Nanobody variants against an RNA-binding protein

A lone histidine, set between glutamates on a helix, is the most distinctive residue of this site on an RNA-binding protein. Beside it lie a patch of leucine and valine side chains and a loop carrying adjacent aspartates.

Target sequence: MRDVPIRDEVIRLGQLLKYSGLVDSGTEAKHVLTEGLVQVNGEPESRRGRQLRAGDVVALKGDDEPVRITPCPT

Starting nanobody (VHH): EVQLVESGGGLVQPGGSLRLSCAASGFTLSDKNMSWVRQAPGKGLEWIGRIFVTGLTTYNPSLKSLVTISRDNSKNTLYLQMNSLRAEDTATYYCARGSSRPEKFSYWGQGTTVTVSS

Folding the sequences together gives this model.
């Protein structure tokens, strides 16, 4: 599990995929979402606009290490 | 035990082509997203591209026209085809399994060295 801190209260899934380094570009984010490779909290998710908050877990099928969203350090 | 062994490196002339291999053992290659990365002498790691479990491939935009990633599931082997090689492509090339960030990959090969020189 790799922690990824965010500055805002929410981040959209498409932005998180790129920000966390799970994908390299918006084009790659679109592909992995369309191909059904993305899970949020263990469930498939295809919506790039899905809002995520601290405590949410994002995984790519085929990768070893999920990402957990953490709050911005105070 | 998970192992990744790269091969196929060597000396090649500018403009030449080369295919690198990555033999995987201890896991089924097609169950994992796999990456190729390289490190030129004295430089940091540079991501080349990735193949996802679905067969989707994505590439570093600066290398996209020069490289192709493929796999042969019957041989449990990953490939990197490189074309139109230049002196700046001289590097050690690694296949990797793990997180999306190169510094966080859990499993690396030993690397195979490619030298592009006239």
């Amino acid at each position: 599990m790799r922690d990824v801190p965010i500055r805002d209260e929410v981040i959209r899934l498409g932005q998180l995929l790129k920000y966390s380094g799970l994908v390299d570009s918006g084009t790659e984010a679109k592909h992995v979402l369309t191909e059904g490779l993305v899970q949020v909290n263990g469930e498939p998710e295809s919506r790039r606009g899905r809002q995520l908050r601290a405590g949410d877990v994002v995984a790519l099928k085929g990768d070893d290490e999920p990402v957990r969203i953490t709050p911005c350090p105070t | 035990e998970v192992q990744l062994v790269e091969s196929g490196g060597g000396l090649v002339q500018p403009g030449g082509s080369l295919r690198l291999s990555c033999a995987a053992s201890g896991f089924t290659l097609s169950d994992k997203n796999m990456s190729w990365v390289r490190q030129a002498p004295g430089k940091g790691l540079e991501w080349i591209g990735r193949i996802f479990v679905t067969g989707l491939t994505t590439y570093n935009p600066s290398l996209k026209s020069l490289v192709t990633i493929s796999r042969d599931n019957s041989k449990n082997t990953l490939y990197l085809q490189m074309n139109s090689l230049r002196a700046e492509d001289t590097a050690t090339y690694y296949c990797a399994r793990g997180s999306s960030r190169p510094e966080k990959f859990s499993y690396w090969g030993q690397g195979t060295t490619v030298t592009v020189s006239s």

Structures and outcomes alike came from computational prediction, and none was measured. Residues are numbered sequentially along each chain, without an antibody numbering scheme.

In the starting model, the binder's CDR2 lay against target E28, H31, V32 and L37. CDR1 met the target loop from K61 to D64, and CDR3 reached target G21, L22 and D64. Each candidate was made from and compared with the reference, meaning the best design so far, which at first was the starting nanobody.

1. N33W/R101Y weakened predicted binding. In CDR1, tryptophan gave up the asparagine's hydrogen bond to target D63 and spread over L22, V32 and L60, while binder R50 lost its bonds to target L22 and D63. In CDR3, tyrosine still rested on target G21 and removed a positive charge near target R2. Tryptophan's bulk may have disturbed the polar contacts, but the pairing left the cause open.

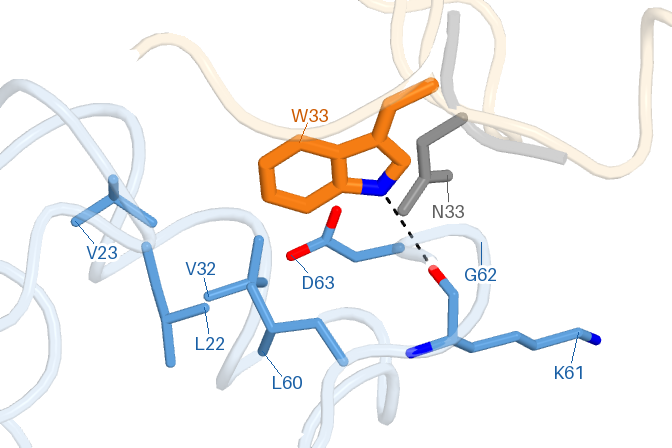
N33W is shown with the old side chain in gray, the new one in orange, and target residues including L22, V32, L60 and D63 in blue. These views use one predicted model apiece and draw its polar contacts as dashes; some don't hold up in repeat predictions, and the text doesn't count them.

2. K32Q/R50P was predicted to be severely damaging. Binder K32 in CDR1 had formed a salt bridge with target D64, and R50 in CDR2 had paired with target E28 and D63 and hydrogen-bonded to the L22 backbone. The replacements only grazed the target. Removing both positive charges probably suited this acidic surface poorly, and proline may also have strained the binder's backbone.

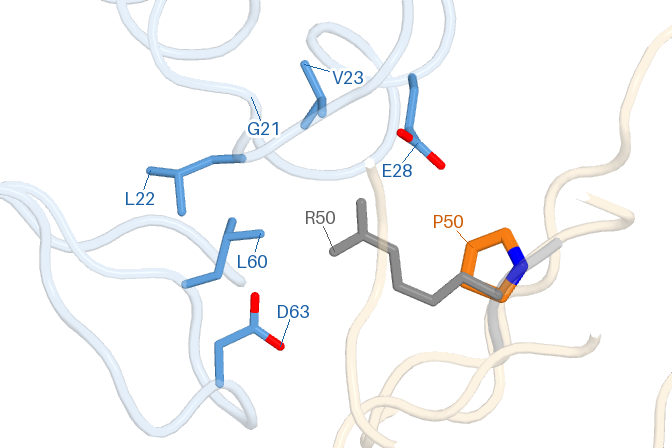
R50P is shown with target L22, E28 and D63 among its surroundings.

3. K32S/S100N left predicted affinity about the same, and the reference stood. Serine lost the salt bridge to target D64. In CDR3, asparagine lay against target G21 and L22 without the hydrogen bonds S100 had made to their backbone. Neither set of polar contacts appeared essential here.

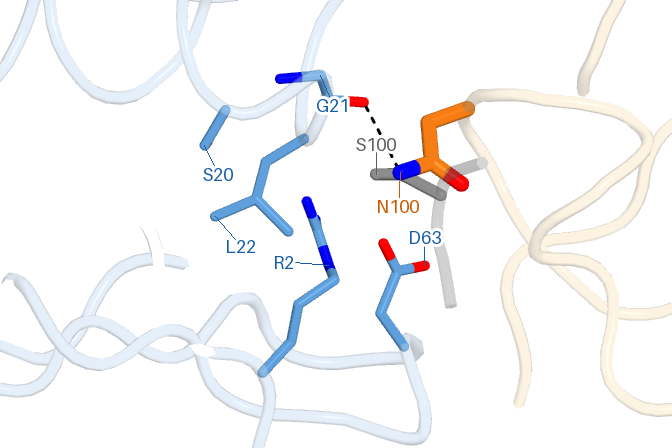
S100N appears beside target S20, G21 and L22.

4. With F52I/T54Y, predicted binding was far weaker. The ring of binder F52 had covered target E28, V32 and L37, which isoleucine scarcely reached. Nearby in CDR2, tyrosine kept the threonine's contact with target L37 and added E35. Poorer filling of the hydrophobic patch was a plausible cause, although either mutation could have contributed.

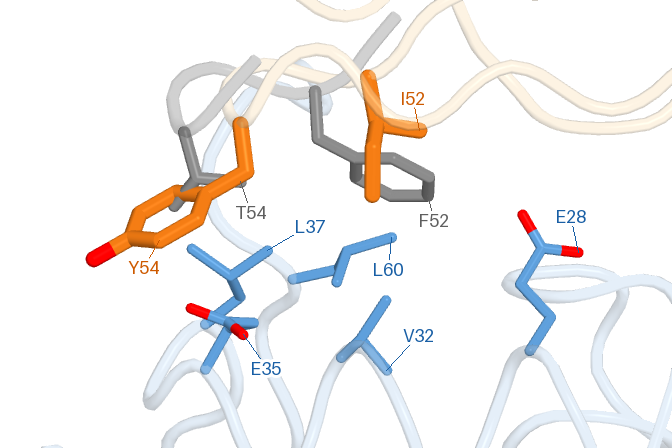
F52I and T54Y are drawn with target E28, V32, E35 and L37.

5. T54Y alone lowered predicted affinity. Tyrosine touched target L37 as threonine had, but binder R50 lost its bonds to target L22 and D63, and binder S100 its bond to G21. The larger ring may have shifted how the binder sat. The loss was smaller than in candidate 4, suggesting that F52I had done additional harm there.

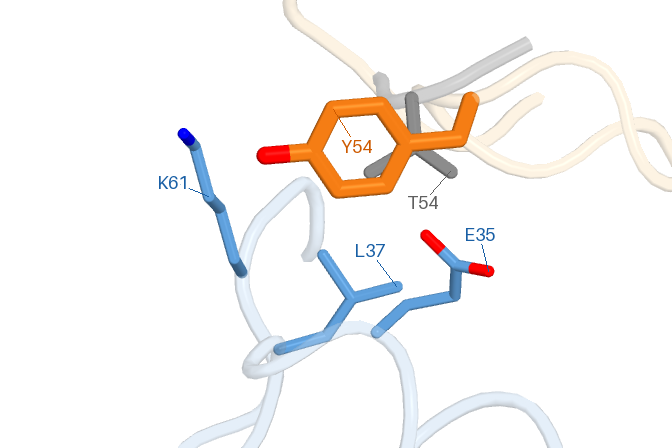
T54Y is shown near target E35, L37 and K61.

6. N33L/L56Y was predicted to be tolerated, with no gain to carry forward. Leucine kept the main-chain hydrogen bond to target G62 and exchanged the asparagine's other hydrogen bonds for packing against L60 and D63. In CDR2, tyrosine took over the leucine's contact with target H31. The mutations could each have been neutral or could have offset one another.

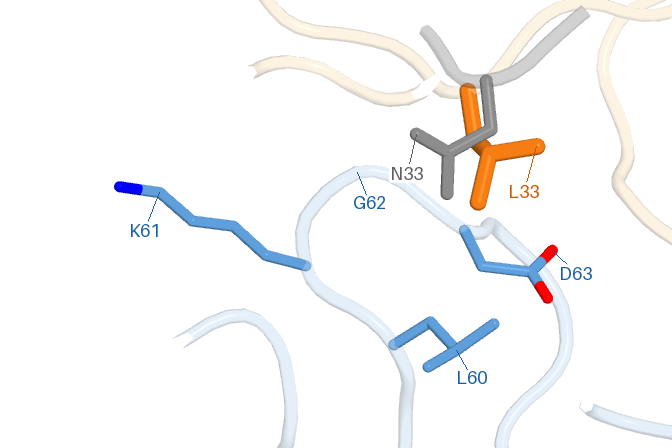
N33L is drawn alongside target L60, K61, G62 and D63.

7. R97H was predicted to be harmless, leaving the reference unchanged. At the base of CDR3, the arginine's salt bridge with target D64 gave way to a histidine that hydrogen-bonded to and rested on the same aspartate. A polar contact apparently sufficed in this setting.

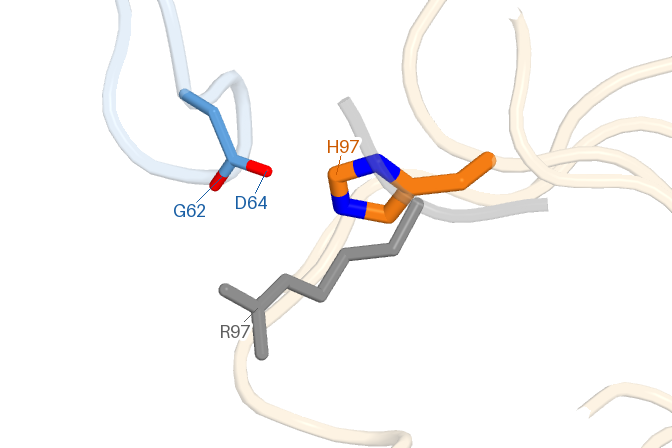
R97H appears with target G62 and D64.

8. Predicted affinity fell with K32R/T54G. Arginine preserved the salt bridge to target D64 and added contact with G62, whereas glycine lost the threonine's packing against target L37 and only brushed H31. The missing side chain, or a more flexible CDR2, seemed the likelier cause, though neither mutation was tested alone.

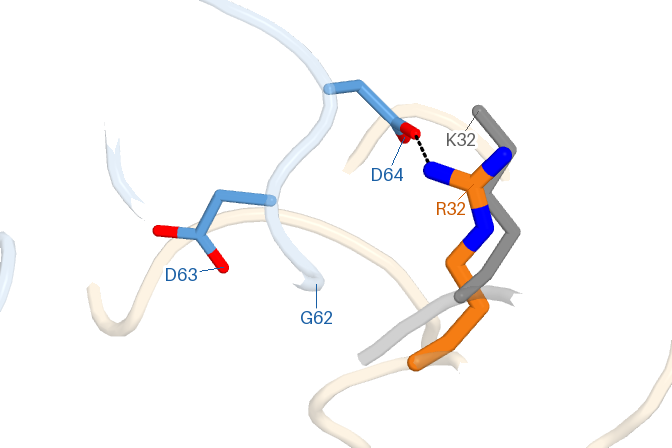
K32R is shown next to target G62, D63 and D64.

9. T58S strengthened predicted binding and became the reference. This CDR2 residue hydrogen-bonded to and lay against target E28 both before and after losing its methyl group. Elsewhere, binder V53 and T54 gained contact with target L37 and E35, respectively, while other contacts lapsed, including binder R50's salt bridge to D63. The smaller side chain may have let CDR2 settle differently, but the contacts gave no clear explanation.

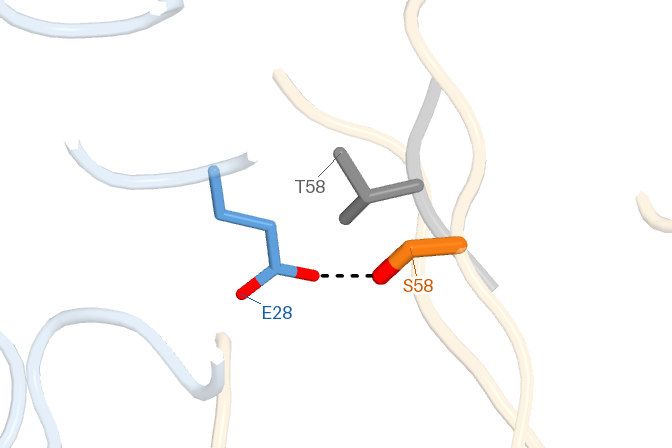
T58S is drawn with target E28.

10. N33W/R97H made predicted binding much weaker. Tryptophan lost the hydrogen bonds to target D63 and the K61 backbone, and histidine, replacing the salt-bridging arginine, now hardly met D64. Since R97H had been tolerated on the earlier reference, suspicion fell on tryptophan, or on loosening the hold on both target aspartates at once.

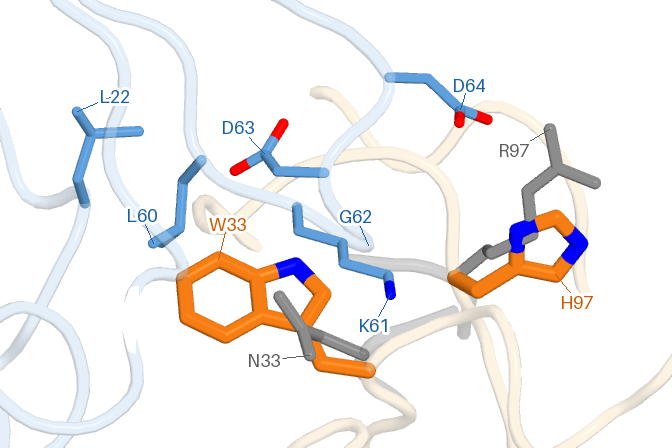
N33W and R97H are shown with target L22 and the stretch from L60 to D64.

11. F52R/S58T was predicted to be harmful. Arginine retained the phenylalanine's contacts with target E28 and V32, adding a salt bridge to E28 and a hydrogen bond to the L22 backbone. Threonine contacted target E28 as serine had, but undid the previous gain. That reversal could explain the loss by itself, and the new polar contacts did not make up for it.

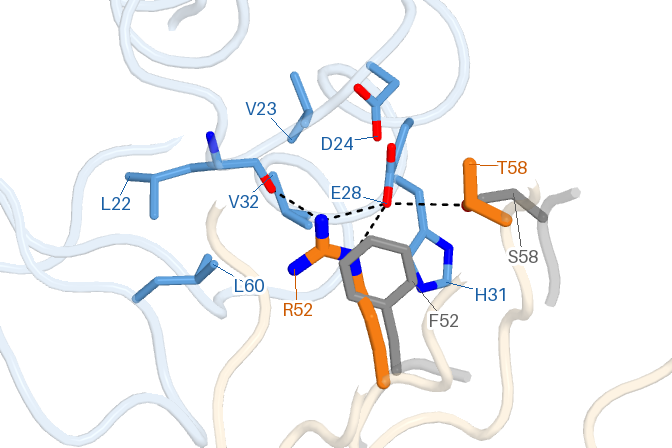
F52R and S58T appear among target residues including L22, E28, H31 and V32.

12. N33K/S106N made no appreciable difference to predicted binding and was not kept. Lysine retained the main-chain bond to target G62, formed a salt bridge with D63 and hydrogen-bonded to the L22 backbone, a reasonable fit for an acidic loop. In CDR3, asparagine lost the serine's hydrogen bond to target D64. Gains and losses may have balanced.

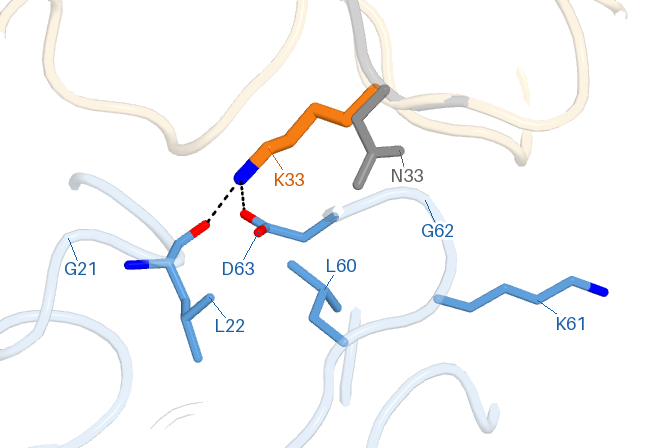
N33K is shown with target L22, G62, D63 and their neighbours.

13. Predicted affinity held steady with T54D/K104R, so the reference remained. Aspartate kept the threonine's hydrogen bond to target H31, but lost packing against E35 and L37 and put a negative charge near E35. In CDR3, arginine lay against target R2 as lysine had. The like charges carried no evident net cost, perhaps because solvent screened them.

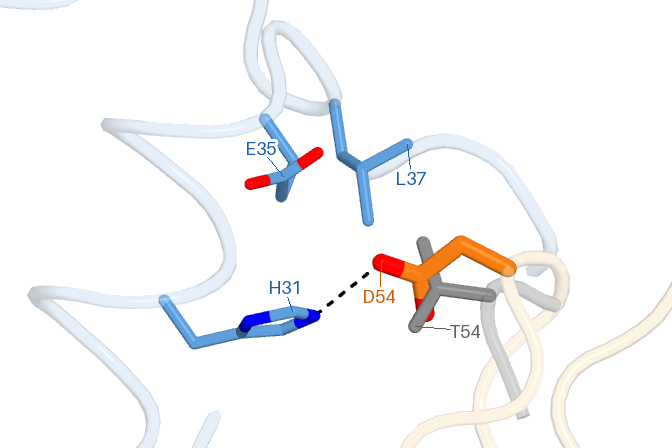
T54D is drawn beside target H31, E35 and L37.

14. K104E was predicted to be neutral and was not carried forward. Glutamate stayed against target R2 and added a salt bridge that lysine could not form. Exposed ion pairs often return little more than the cost of shedding water, which may be why the complementary charge brought no gain.

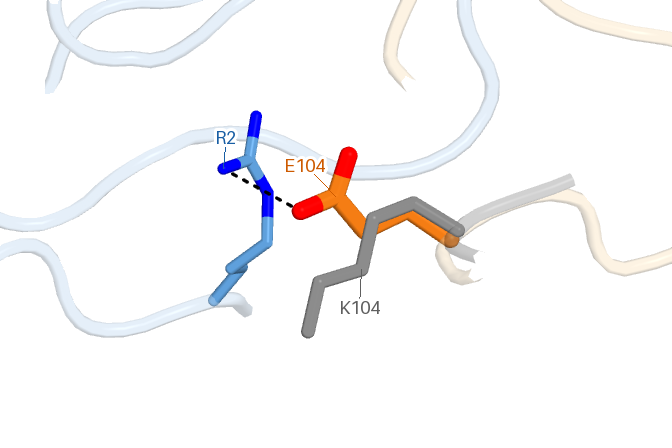
K104E is shown with target R2.

15. V53T/T54F gave weaker predicted binding. Threonine lost the valine's contact with target L37 and only skirted K61 and G62. Phenylalanine spread across target H31, V32, E35 and L37 but could not keep the hydrogen bond to H31. The result echoed T54Y in suggesting that a ring fitted binder position 54 poorly, although V53T may have shared the blame.

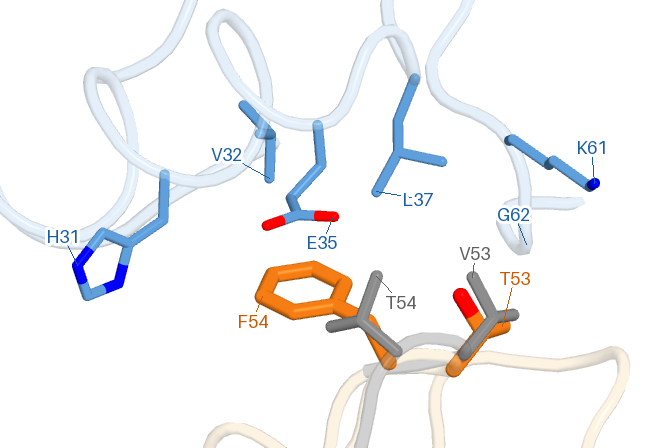
V53T and T54F appear with target H31, V32, E35, L37, K61 and G62.

16. N33S was predicted to be damaging. Serine preserved the main-chain bond to target G62 but lost the packing there, along with the hydrogen bonds to D63 and the K61 backbone. It was probably too short to engage the loop as asparagine, leucine and lysine had.

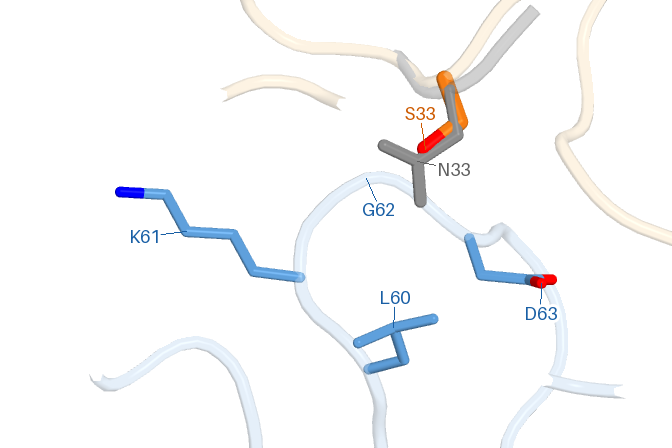
N33S is drawn next to the target stretch from L60 to D63.

17. Predicted affinity was lower with F52N. Phenylalanine had rested on target E28 and V32, whereas asparagine made only glancing contact with H31, V32 and L37. Together with the isoleucine result, this suggested that the position needed a side chain large enough to cover the hydrophobic patch.

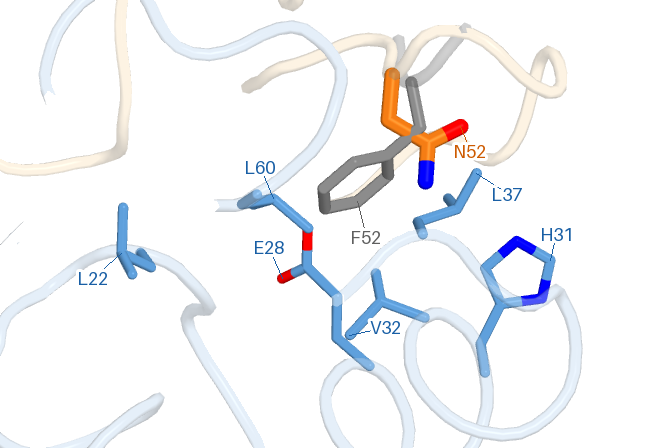
F52N is shown amid target residues including E28, H31, V32 and L37.

18. L56Y/K104V was predicted to be advantageous, and both mutations entered the reference. Tyrosine replaced leucine against target H31, and valine replaced lysine against target R2, so the partners were unchanged. An aromatic ring may suit histidine, and valine avoids repelling arginine. However, L56Y had brought no net gain alongside N33L, nor had removing the positive charge through K104E, so the cause stayed uncertain.

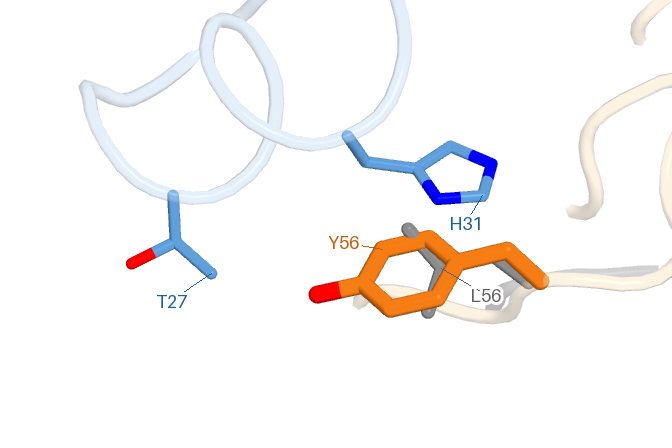
L56Y appears beside target T27 and H31.

19. K32Y/F105M raised predicted affinity and became the reference. Tyrosine gave up the lysine's salt bridge with target D64 and only lightly touched G62 and D64. At binder position 105 in CDR3, neither side chain made a consistent target contact. The contacts did not explain the gain, and neither mutation could be credited separately.

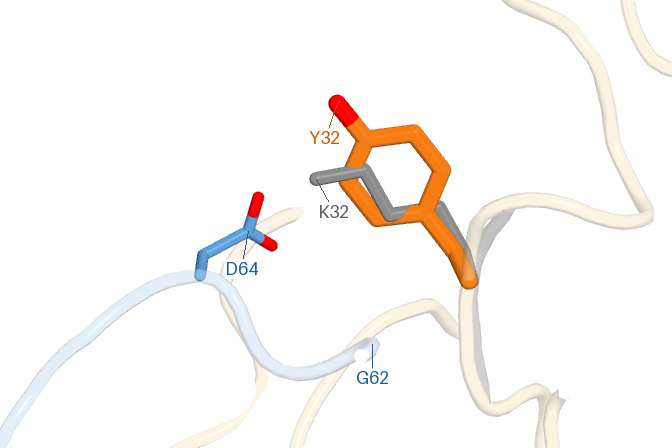
K32Y is drawn with target G62 and D64.

The best design overall was candidate 19, which carried K32Y/L56Y/T58S/K104V/F105M. Its predicted binding was far stronger than that of the starting nanobody, and its interface was modelled with confidence.

Final sequence: EVQLVESGGGLVQPGGSLRLSCAASGFTLSDYNMSWVRQAPGKGLEWIGRIFVTGYTSYNPSLKSLVTISRDNSKNTLYLQMNSLRAEDTATYYCARGSSRPEVMSYWGQGTTVTVSS

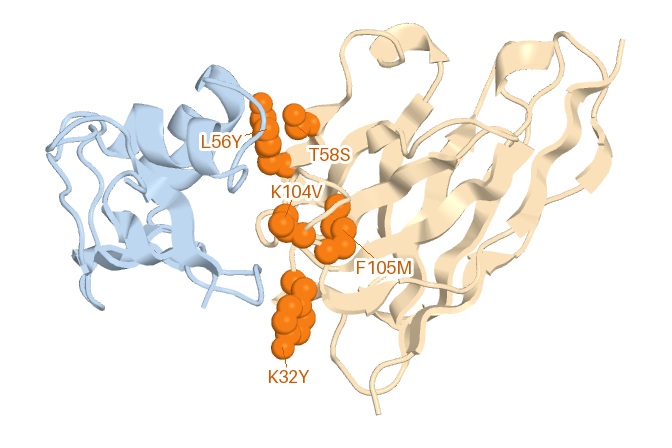
The whole final complex is shown with the target in pale blue, the binder in pale orange, and the side chains that differ from the start as orange spheres.

The predictions favored a CDR2 fitted closely to the target helix and the hydrophobic patch beside it. In the final model, binder R50 paired with target E28 and D63, though its importance was tested only together with K32. Binder F52 covered target E28, H31 and V32, and no replacement improved on its ring. Serine was preferred to threonine at binder position 58, facing target E28. Binder V53 and T54 supplied compact side chains against target L37, with T54 also hydrogen-bonding to H31. Leucine or tyrosine at binder position 56 met the same histidine.

At the target's acidic loop, the predictions favored a binder residue 33 able to reach D63 without great bulk: asparagine served, and leucine and lysine were tolerated in paired mutations. Binder R97 and S106 held target D64, and a positive charge at binder position 32 was dispensable. Binder S100 and R101 bonded to the target backbone around G21, while position 104 accepted positive, negative or nonpolar side chains beside target R2. Y56/V104 and Y32/M105 were supported only as pairs.

The predictions argued against serine at binder position 33, smaller side chains at 52 and tyrosine at 54. Less directly, from paired mutations, they also disfavored tryptophan at 33, proline at 50, and phenylalanine or glycine at 54. Side-chain size and fit were a better guide to predicted affinity than added salt bridges.